Antibody mutations at an acidic surface of an SH3b domain-containing protein

The site on this SH3b domain-containing protein from Streptomycetaceae mixes exposed carboxylates with small nonpolar side chains. A binder has to cover the nonpolar patches while giving partners to the polar groups it takes away from water. All structures and binding effects here come from modelling, and none is an experimental result.

Target sequence: MAMDEHTDIATDATTDATTDAAADVSEDVAALAGSDDVTRYPIAPGYRVNVRTGPGTKYGIVRTLPYGMKIPVYCQKPGERVTGPYGTSNIWDNIANGQFVADAYVHTGSDGYIAPRCD

Starting antibody Fv: VH: EVQLVQSGAEVKKPGESLKISCKGSGYTSTIYRIGWVRQMPGKGLEWMGVIYLENSFTRYSPSFQGQVTISADKSISTAYLQWSSLKASDTAMYYCARIISIEYRKRREYFIYVWGKGTTVTVSS VL: QSVLTQPPSASGTPGQRVTISCSGSSSNIGDSLVYWYQQLPGTAPKLFIYRNNKRPSGVPDRFSGSKSGTSASLAISGLRSEDEADYYCAAWDYSLENIVFGTGTKVTVL

The predicted pose of the binder on its target:
Amino acid sequence: MAMDEHTDIATDATTDATTDAAADVSEDVAALAGSDDVTRYPIAPGYRVNVRTGPGTKYGIVRTLPYGMKIPVYCQKPGERVTGPYGTSNIWDNIANGQFVADAYVHTGSDGYIAPRCD
Amino acid sequence: EVQLVQSGAEVKKPGESLKISCKGSGYTSTIYRIGWVRQMPGKGLEWMGVIYLENSFTRYSPSFQGQVTISADKSISTAYLQWSSLKASDTAMYYCARIISIEYRKRREYFIYVWGKGTTVTVSS
Amino acid sequence: QSVLTQPPSASGTPGQRVTISCSGSSSNIGDSLVYWYQQLPGTAPKLFIYRNNKRPSGVPDRFSGSKSGTSASLAISGLRSEDEADYYCAAWDYSLENIVFGTGTKVTVL
């Protein structure tokens, strides 16, 4: 049955601790602008994750993410409690306009909020 | 080099609507976030809010929530600040700004990298 | 609204050292990096100090920043007439999840 969560473990490096340890050399502000981005997080290896129109499984599915996709998290809000590979959580991640995924399936490296609360 | 181009000065009467713009024109890096800052005559800088151009996610300062609308047109890298009914107290300079994210102690935080030249809005009878 | 407190003014004669304090809280200056903006009369603000104590290219080395606890400081050594401007500190506030500004300091060169 179903769209299988069938894939290998391979994901790109997740964001983890970075050492921005002080050096003697000042960093140019322009370099910071060139490296700016929206932080992205991989979905759990081996899963295809449904994208919902709201923070729960009662909301319609917009699409299903491919294996190993890295997604942006613009804001987070509470919703339906979901158990997934990263634990049980009521946090839902906004990944695009009107699109939410359960945080329990997203490798953020944190049990809590890592982005602003959604309005 | 990124520049922010703001629309021209506005003179309005109380009760009129207004929409001012801020267009990003850069050649080296993508603009992800544009913020708005108010400066009333002779006063300091006030943070109004930020918009993410990719999906129009918007976060307002509490003082401005419900007072203005921040919106964007991603296809032309443009953000807007809009009033449905202007008040004399809306008389101010309005700056747009490019907002850059950085990671600090495993958390994201944000700062103003580049300011637009500002749009003067005058609201008087 | 502003949540960072600065003195409204500071002054000195050419060549003197002027310091500007910026007082905040644990949710902003205490936990985040501090930025300083110079606003010359009739112009938009310009970034002068980033990440507490770093200068962008083109900012004179007589400008320096520091941070301790929930307070930050901008120092101008060798004060010059072109330094006459308004100076604002700014930081991200993790509780508000917004940028907050200082109240601003007008520096006058006597």

Numbering is sequential along each chain. Antibody residues are labelled heavy or light, and all others belong to the target. Each variant is built on and compared with the incumbent, the best design so far.

At the start, heavy CDR-H3 and the light chain meet the target helix around V29, L32 and A33. Heavy Y32 and heavy R33 address the acidic loop at D36, CDR-H2 lies against Y74 and C75, and light CDR-L3 reaches P116 and R117.

The first variant changes heavy E to Q at position 103, in CDR-H3, and predicted affinity rises. The glutamate only grazes target D16 and T18, and the glutamine has no lasting contact. Removing a negative charge near an acidic stretch plausibly eases repulsion. The antibody also resettles, with heavy R108 trading its hydrogen bond to T39 for one to the V73 backbone, and heavy F111 reaching V29. This variant becomes the incumbent.

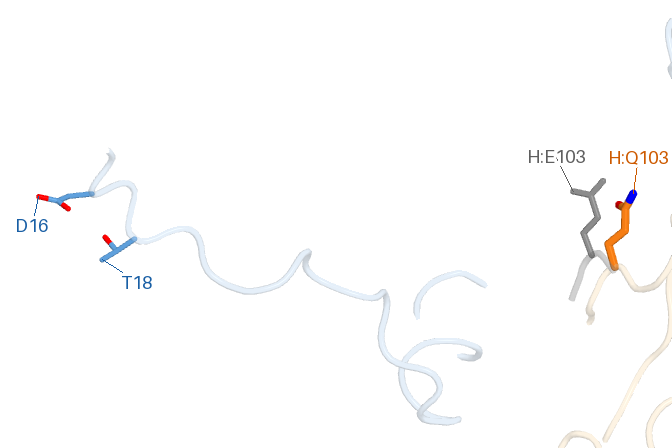
Heavy E to Q at position 103 near D16 and T18, with the old side chain gray, the new one orange and target residues blue. Dashes in these pictures mark polar contacts in a single prediction; the discussion ignores those that don't recur across predictions.

Heavy N to S at position 55, together with light P to I at position 56, is predicted to impair binding severely. In the incumbent, the CDR-H2 asparagine both hydrogen-bonds to and rests against target Y74, while the CDR-L2 proline touches V29. Serine may be too short, and isoleucine may reshape its loop, but the model cannot place this variant reliably, so neither idea can be checked.

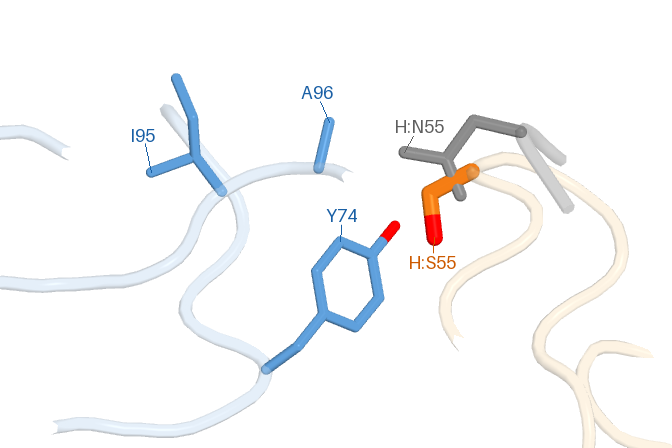
Heavy N to S at position 55, overlaid on the incumbent's pose near target Y74, I95 and A96.

With heavy Y to A at position 110 and light Y to W at position 50, predicted affinity falls sharply. The heavy tyrosine, in CDR-H3, covers target P116. The light tyrosine, a framework residue, lies against D28, V29 and L32 and hydrogen-bonds to the backbone of E27 and V29. Alanine removes one ring, and tryptophan enlarges the other and lacks its hydroxyl. No trustworthy binding geometry emerges, and the blame cannot be divided.

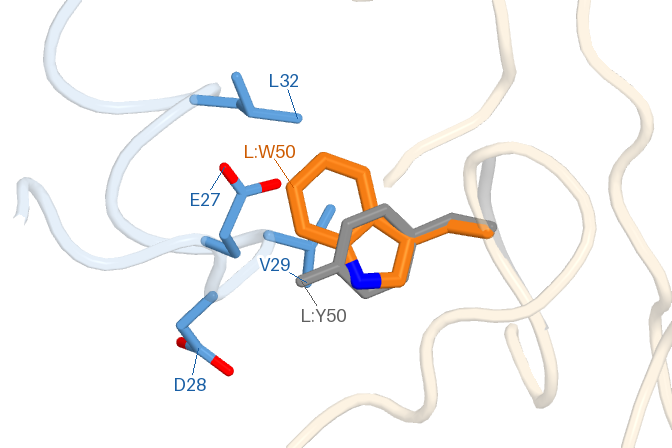
Light Y to W at position 50, overlaid on the incumbent's pose beside target E27, D28, V29 and L32.

Heavy Y to F at position 110, on its own, is predicted to weaken binding. Phenylalanine still covers target P116, yet heavy F111 leaves V29 and light Y50 exchanges its backbone hydrogen bonds for one to D28. The missing hydroxyl may help seat the antibody, although the local contacts do not show how.

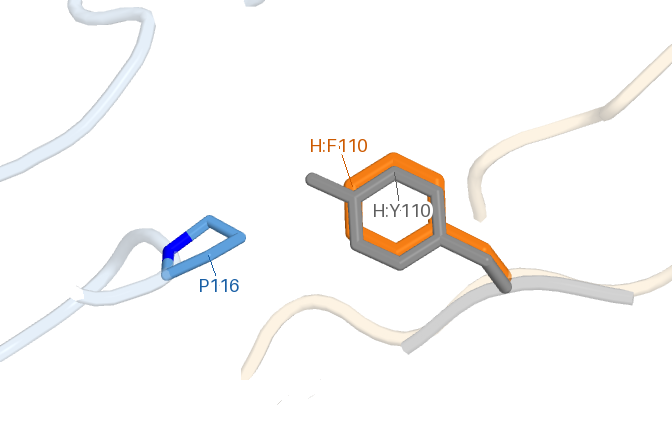
Heavy Y to F at position 110 against target P116.

Predicted binding is reduced when heavy S to K at position 56 accompanies heavy F to W at position 57. The serine's backbone hydrogen bond to target N97 disappears, and lysine finds no steady partner. Phenylalanine touches both Y74 and C75, whereas tryptophan keeps only C75, and the antibody moves on the target. This part of CDR-H2 may have little use for extra bulk.

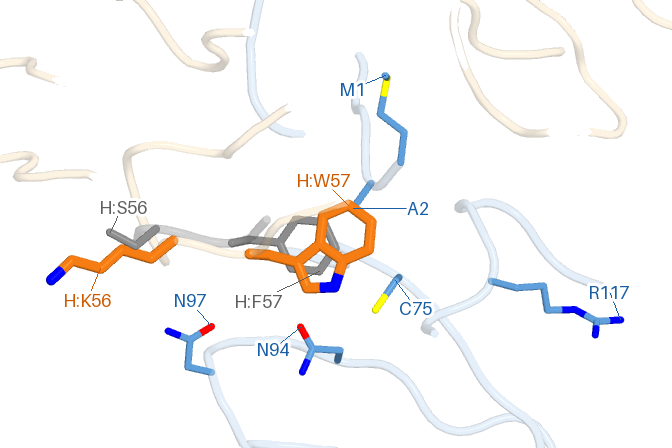
Heavy S to K at position 56 and F to W at position 57, with nearby target residues including C75, N94 and N97.

Pairing heavy Y to V at position 32 with light K to G at position 54 decreases predicted affinity. The CDR-H1 tyrosine spans target D36, D37 and V38, while valine holds none of them. The CDR-L2 lysine only brushes E27, and glycine gives that up. Other CDR-H1 residues pick up contacts without rescuing the variant. Losing the ring is the likelier cause, though it is not tested alone.

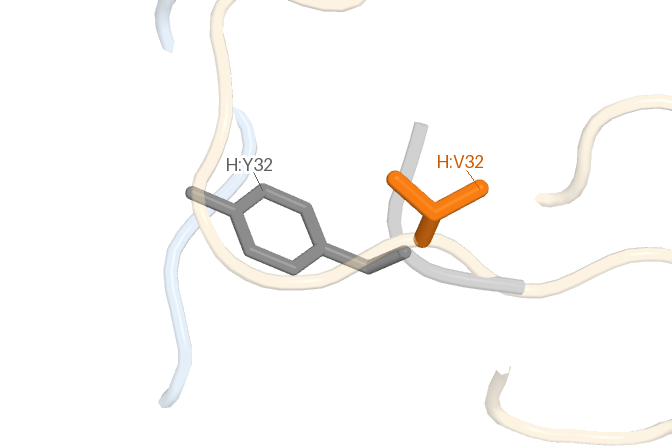
Heavy Y to V at position 32, with no target residue close enough to be drawn.

Two mutations in heavy CDR-H3, Y to F at position 110 and Y to F at position 113, are predicted to impair binding. The first ring stays on target P116. The second keeps V29 and A33 but swaps A30 for V25 as the antibody slides, and heavy F111 and light L47 both lose V29. Since the mutation at 110 is already unfavorable alone, the effect at 113 remains uncertain.

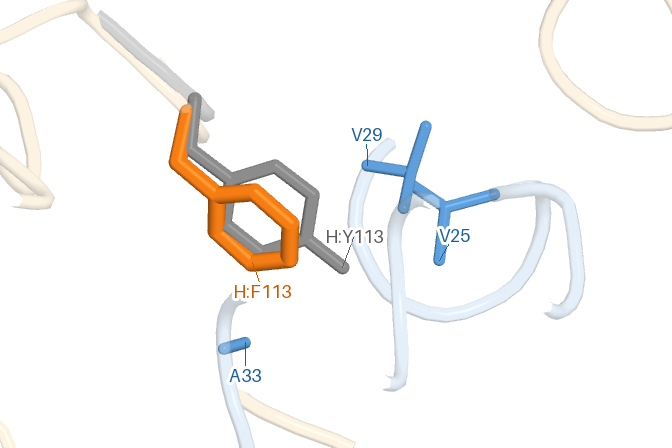
Heavy Y to F at position 113 beside target V25, V29 and A33.

Heavy I to T at position 102 combined with light E to S at position 97 is predicted to strengthen binding. The CDR-H3 isoleucine scarcely reaches target L32, and threonine makes no stable contact. In CDR-L3, serine no longer leans on R117 but keeps the glutamate's contact with P116 and its hydrogen bond to the R117 backbone. Doing that job without a negative charge may suit this acidic target, though either mutation could supply the gain. Both pass into the new incumbent.

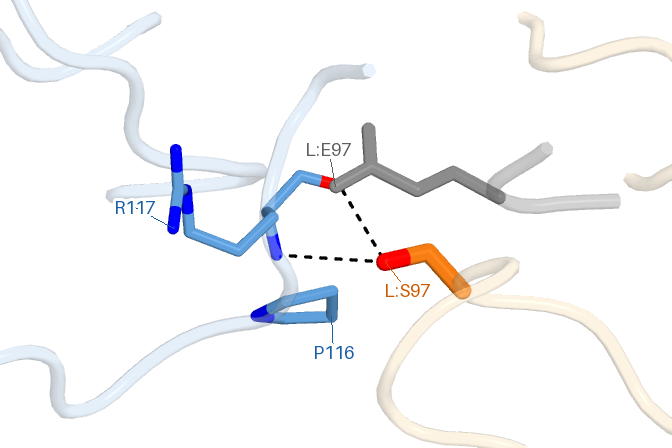
Light E to S at position 97 next to target P116 and R117.

Predicted affinity falls with heavy R to S at position 107 plus light Y to L at position 50. The CDR-H3 arginine is only marginally in touch with target Y113 and I114, and serine loses even that. Leucine retains V29 but drops the tyrosine's contacts with E27 and L32 and both backbone hydrogen bonds, and the complex rearranges. Nonpolar bulk alone seems a poor substitute for this tyrosine, though the lost positive charge may also matter.

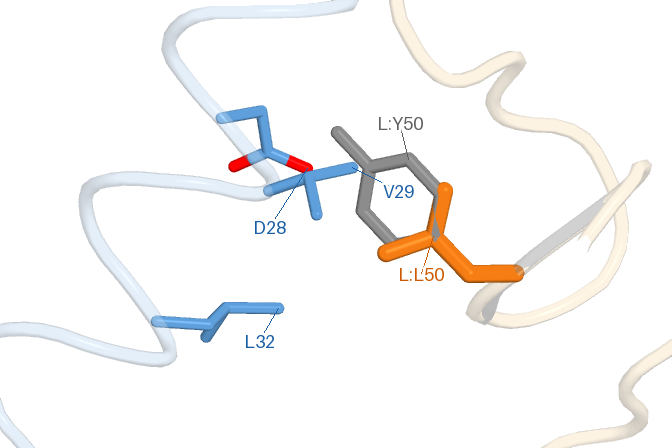
Light Y to L at position 50 near target D28, V29 and L32.

For heavy Y to L at position 110 with light N to H at position 53, predicted binding is greatly reduced. Leucine fails to hold target P116, and in the altered pose heavy S101 loses a hydrogen bond to D36. The CDR-L2 histidine, like the asparagine, merely skims D20. The contacts point toward the missing aromatic face, a classic partner for proline.

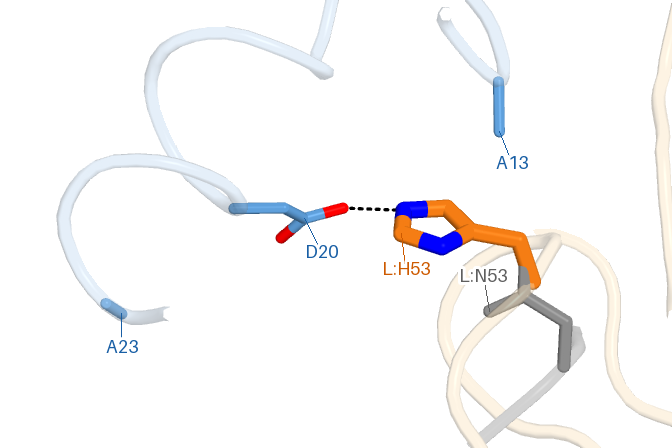
Light N to H at position 53 near target A13, D20 and A23.

Light N to K at position 53, made alone, leaves predicted binding essentially unchanged. Lysine replaces the faint contact with target D20 by a salt bridge to D4. An ion pair at the edge of an interface may do no more than repay the water and mobility it costs. The incumbent stays.

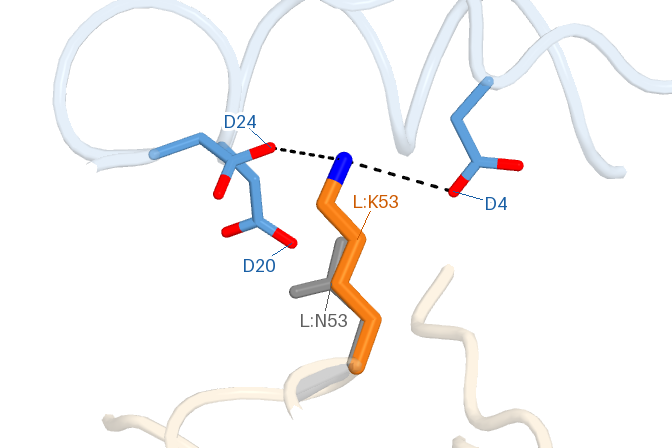
Light N to K at position 53 with target D4, D20 and D24.

With heavy R to Q at position 59 and light N to F at position 53, predicted affinity increases. The CDR-H2 arginine, which forms a salt bridge with target D119 in the starting design, has only a loose association with R117 and C118 in the incumbent. Glutamine hydrogen-bonds to the R117 backbone and rests against D119. Phenylalanine finds no persistent partner, so the better fit of a neutral amide is the more visible explanation, although it is not isolated. Both mutations are carried forward.

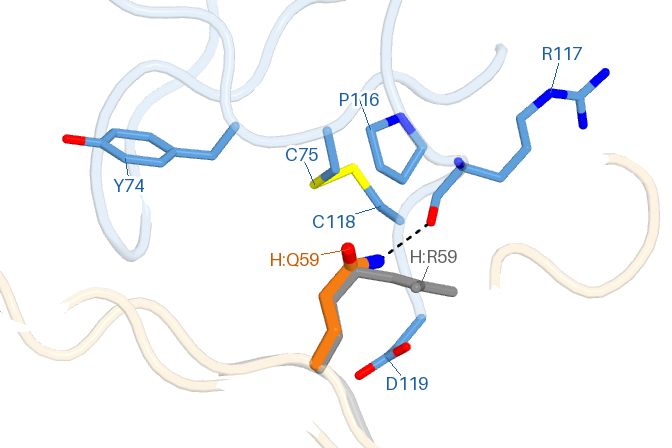
Heavy R to Q at position 59 among target Y74, C75 and P116 through D119.

Heavy N to I at position 55 alongside heavy Y to W at position 113 is predicted to weaken binding substantially. Isoleucine keeps the contact with target Y74 and the backbone hydrogen bond to N97, but cannot hydrogen-bond to Y74. Tryptophan covers the same V29, A30 and A33 as tyrosine. Elsewhere, heavy E54 loses its salt bridge to R40, and heavy Y32 and heavy R33 lose contacts with V38 and D37. Either the lost amide or the larger ring could be unsettling that region.

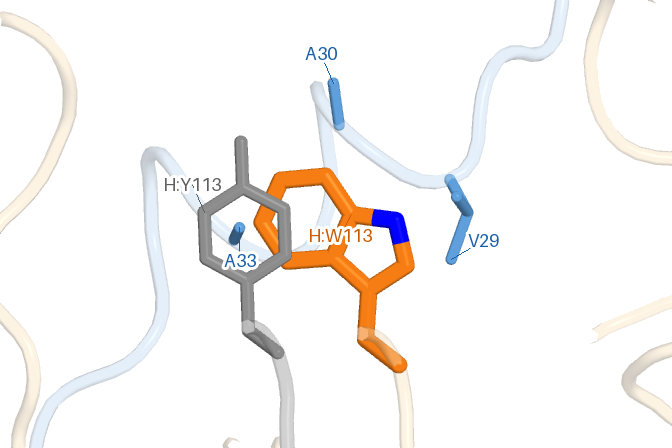
Heavy Y to W at position 113 over target V29, A30 and A33.

Under heavy I to T at position 100 and light R to N at position 51, predicted affinity decreases steeply. The CDR-H3 isoleucine fits against target A33 and D36, whereas threonine hydrogen-bonds to D36 and the L32 backbone. The CDR-L2 arginine has just a glancing contact with L32, and asparagine has none that lasts. The antibody repositions, bringing heavy E54 close to the like-charged D37. The new hydrogen bonds apparently do not make up for the lost nonpolar contact, the lost positive charge, or both.

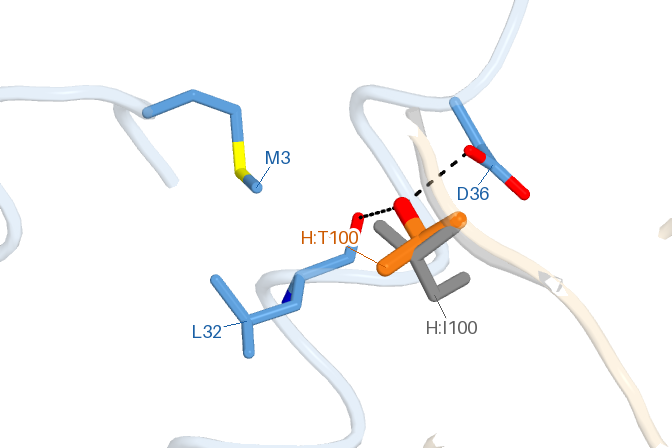
Heavy I to T at position 100 near target M3, L32 and D36.

The last incumbent is the best design overall, with a confidently modelled interface and predicted binding much improved over the start. It carries heavy Q59, T102 and Q103, and light F53 and S97.

Final Fv: VH: EVQLVQSGAEVKKPGESLKISCKGSGYTSTIYRIGWVRQMPGKGLEWMGVIYLENSFTQYSPSFQGQVTISADKSISTAYLQWSSLKASDTAMYYCARIISTQYRKRREYFIYVWGKGTTVTVSS VL: QSVLTQPPSASGTPGQRVTISCSGSSSNIGDSLVYWYQQLPGTAPKLFIYRNFKRPSGVPDRFSGSKSGTSASLAISGLRSEDEADYYCAAWDYSLSNIVFGTGTKVTVL

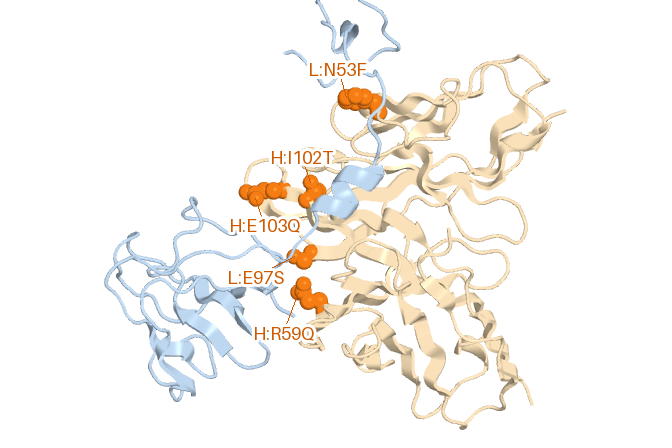
The final complex, with the target pale blue, the antibody pale orange and the side chains that differ from the start as orange spheres.

The predictions favor covering the target's V29 to A33 helix with nonpolar and aromatic side chains, notably heavy I100, F111 and Y113, plus light Y50, whose hydrogen bonds reach the backbone. The D36 to V38 loop is served by a ring at heavy 32 and an arginine at heavy 33. Target Y74 and C75 suit an amide at heavy 55 and phenylalanine at heavy 57, with heavy E54 pairing with R40. Target P116 is best met by tyrosine at heavy 110, and the R117 backbone by neutral polar residues at heavy 59 and light 97.

They argue against a carboxylate at heavy 103, against removing even the hydroxyl at heavy 110, and against counting on a peripheral salt bridge. Shrinking or enlarging the central aromatic residues and replacing heavy N55 are also disfavored, though that evidence comes from paired mutations.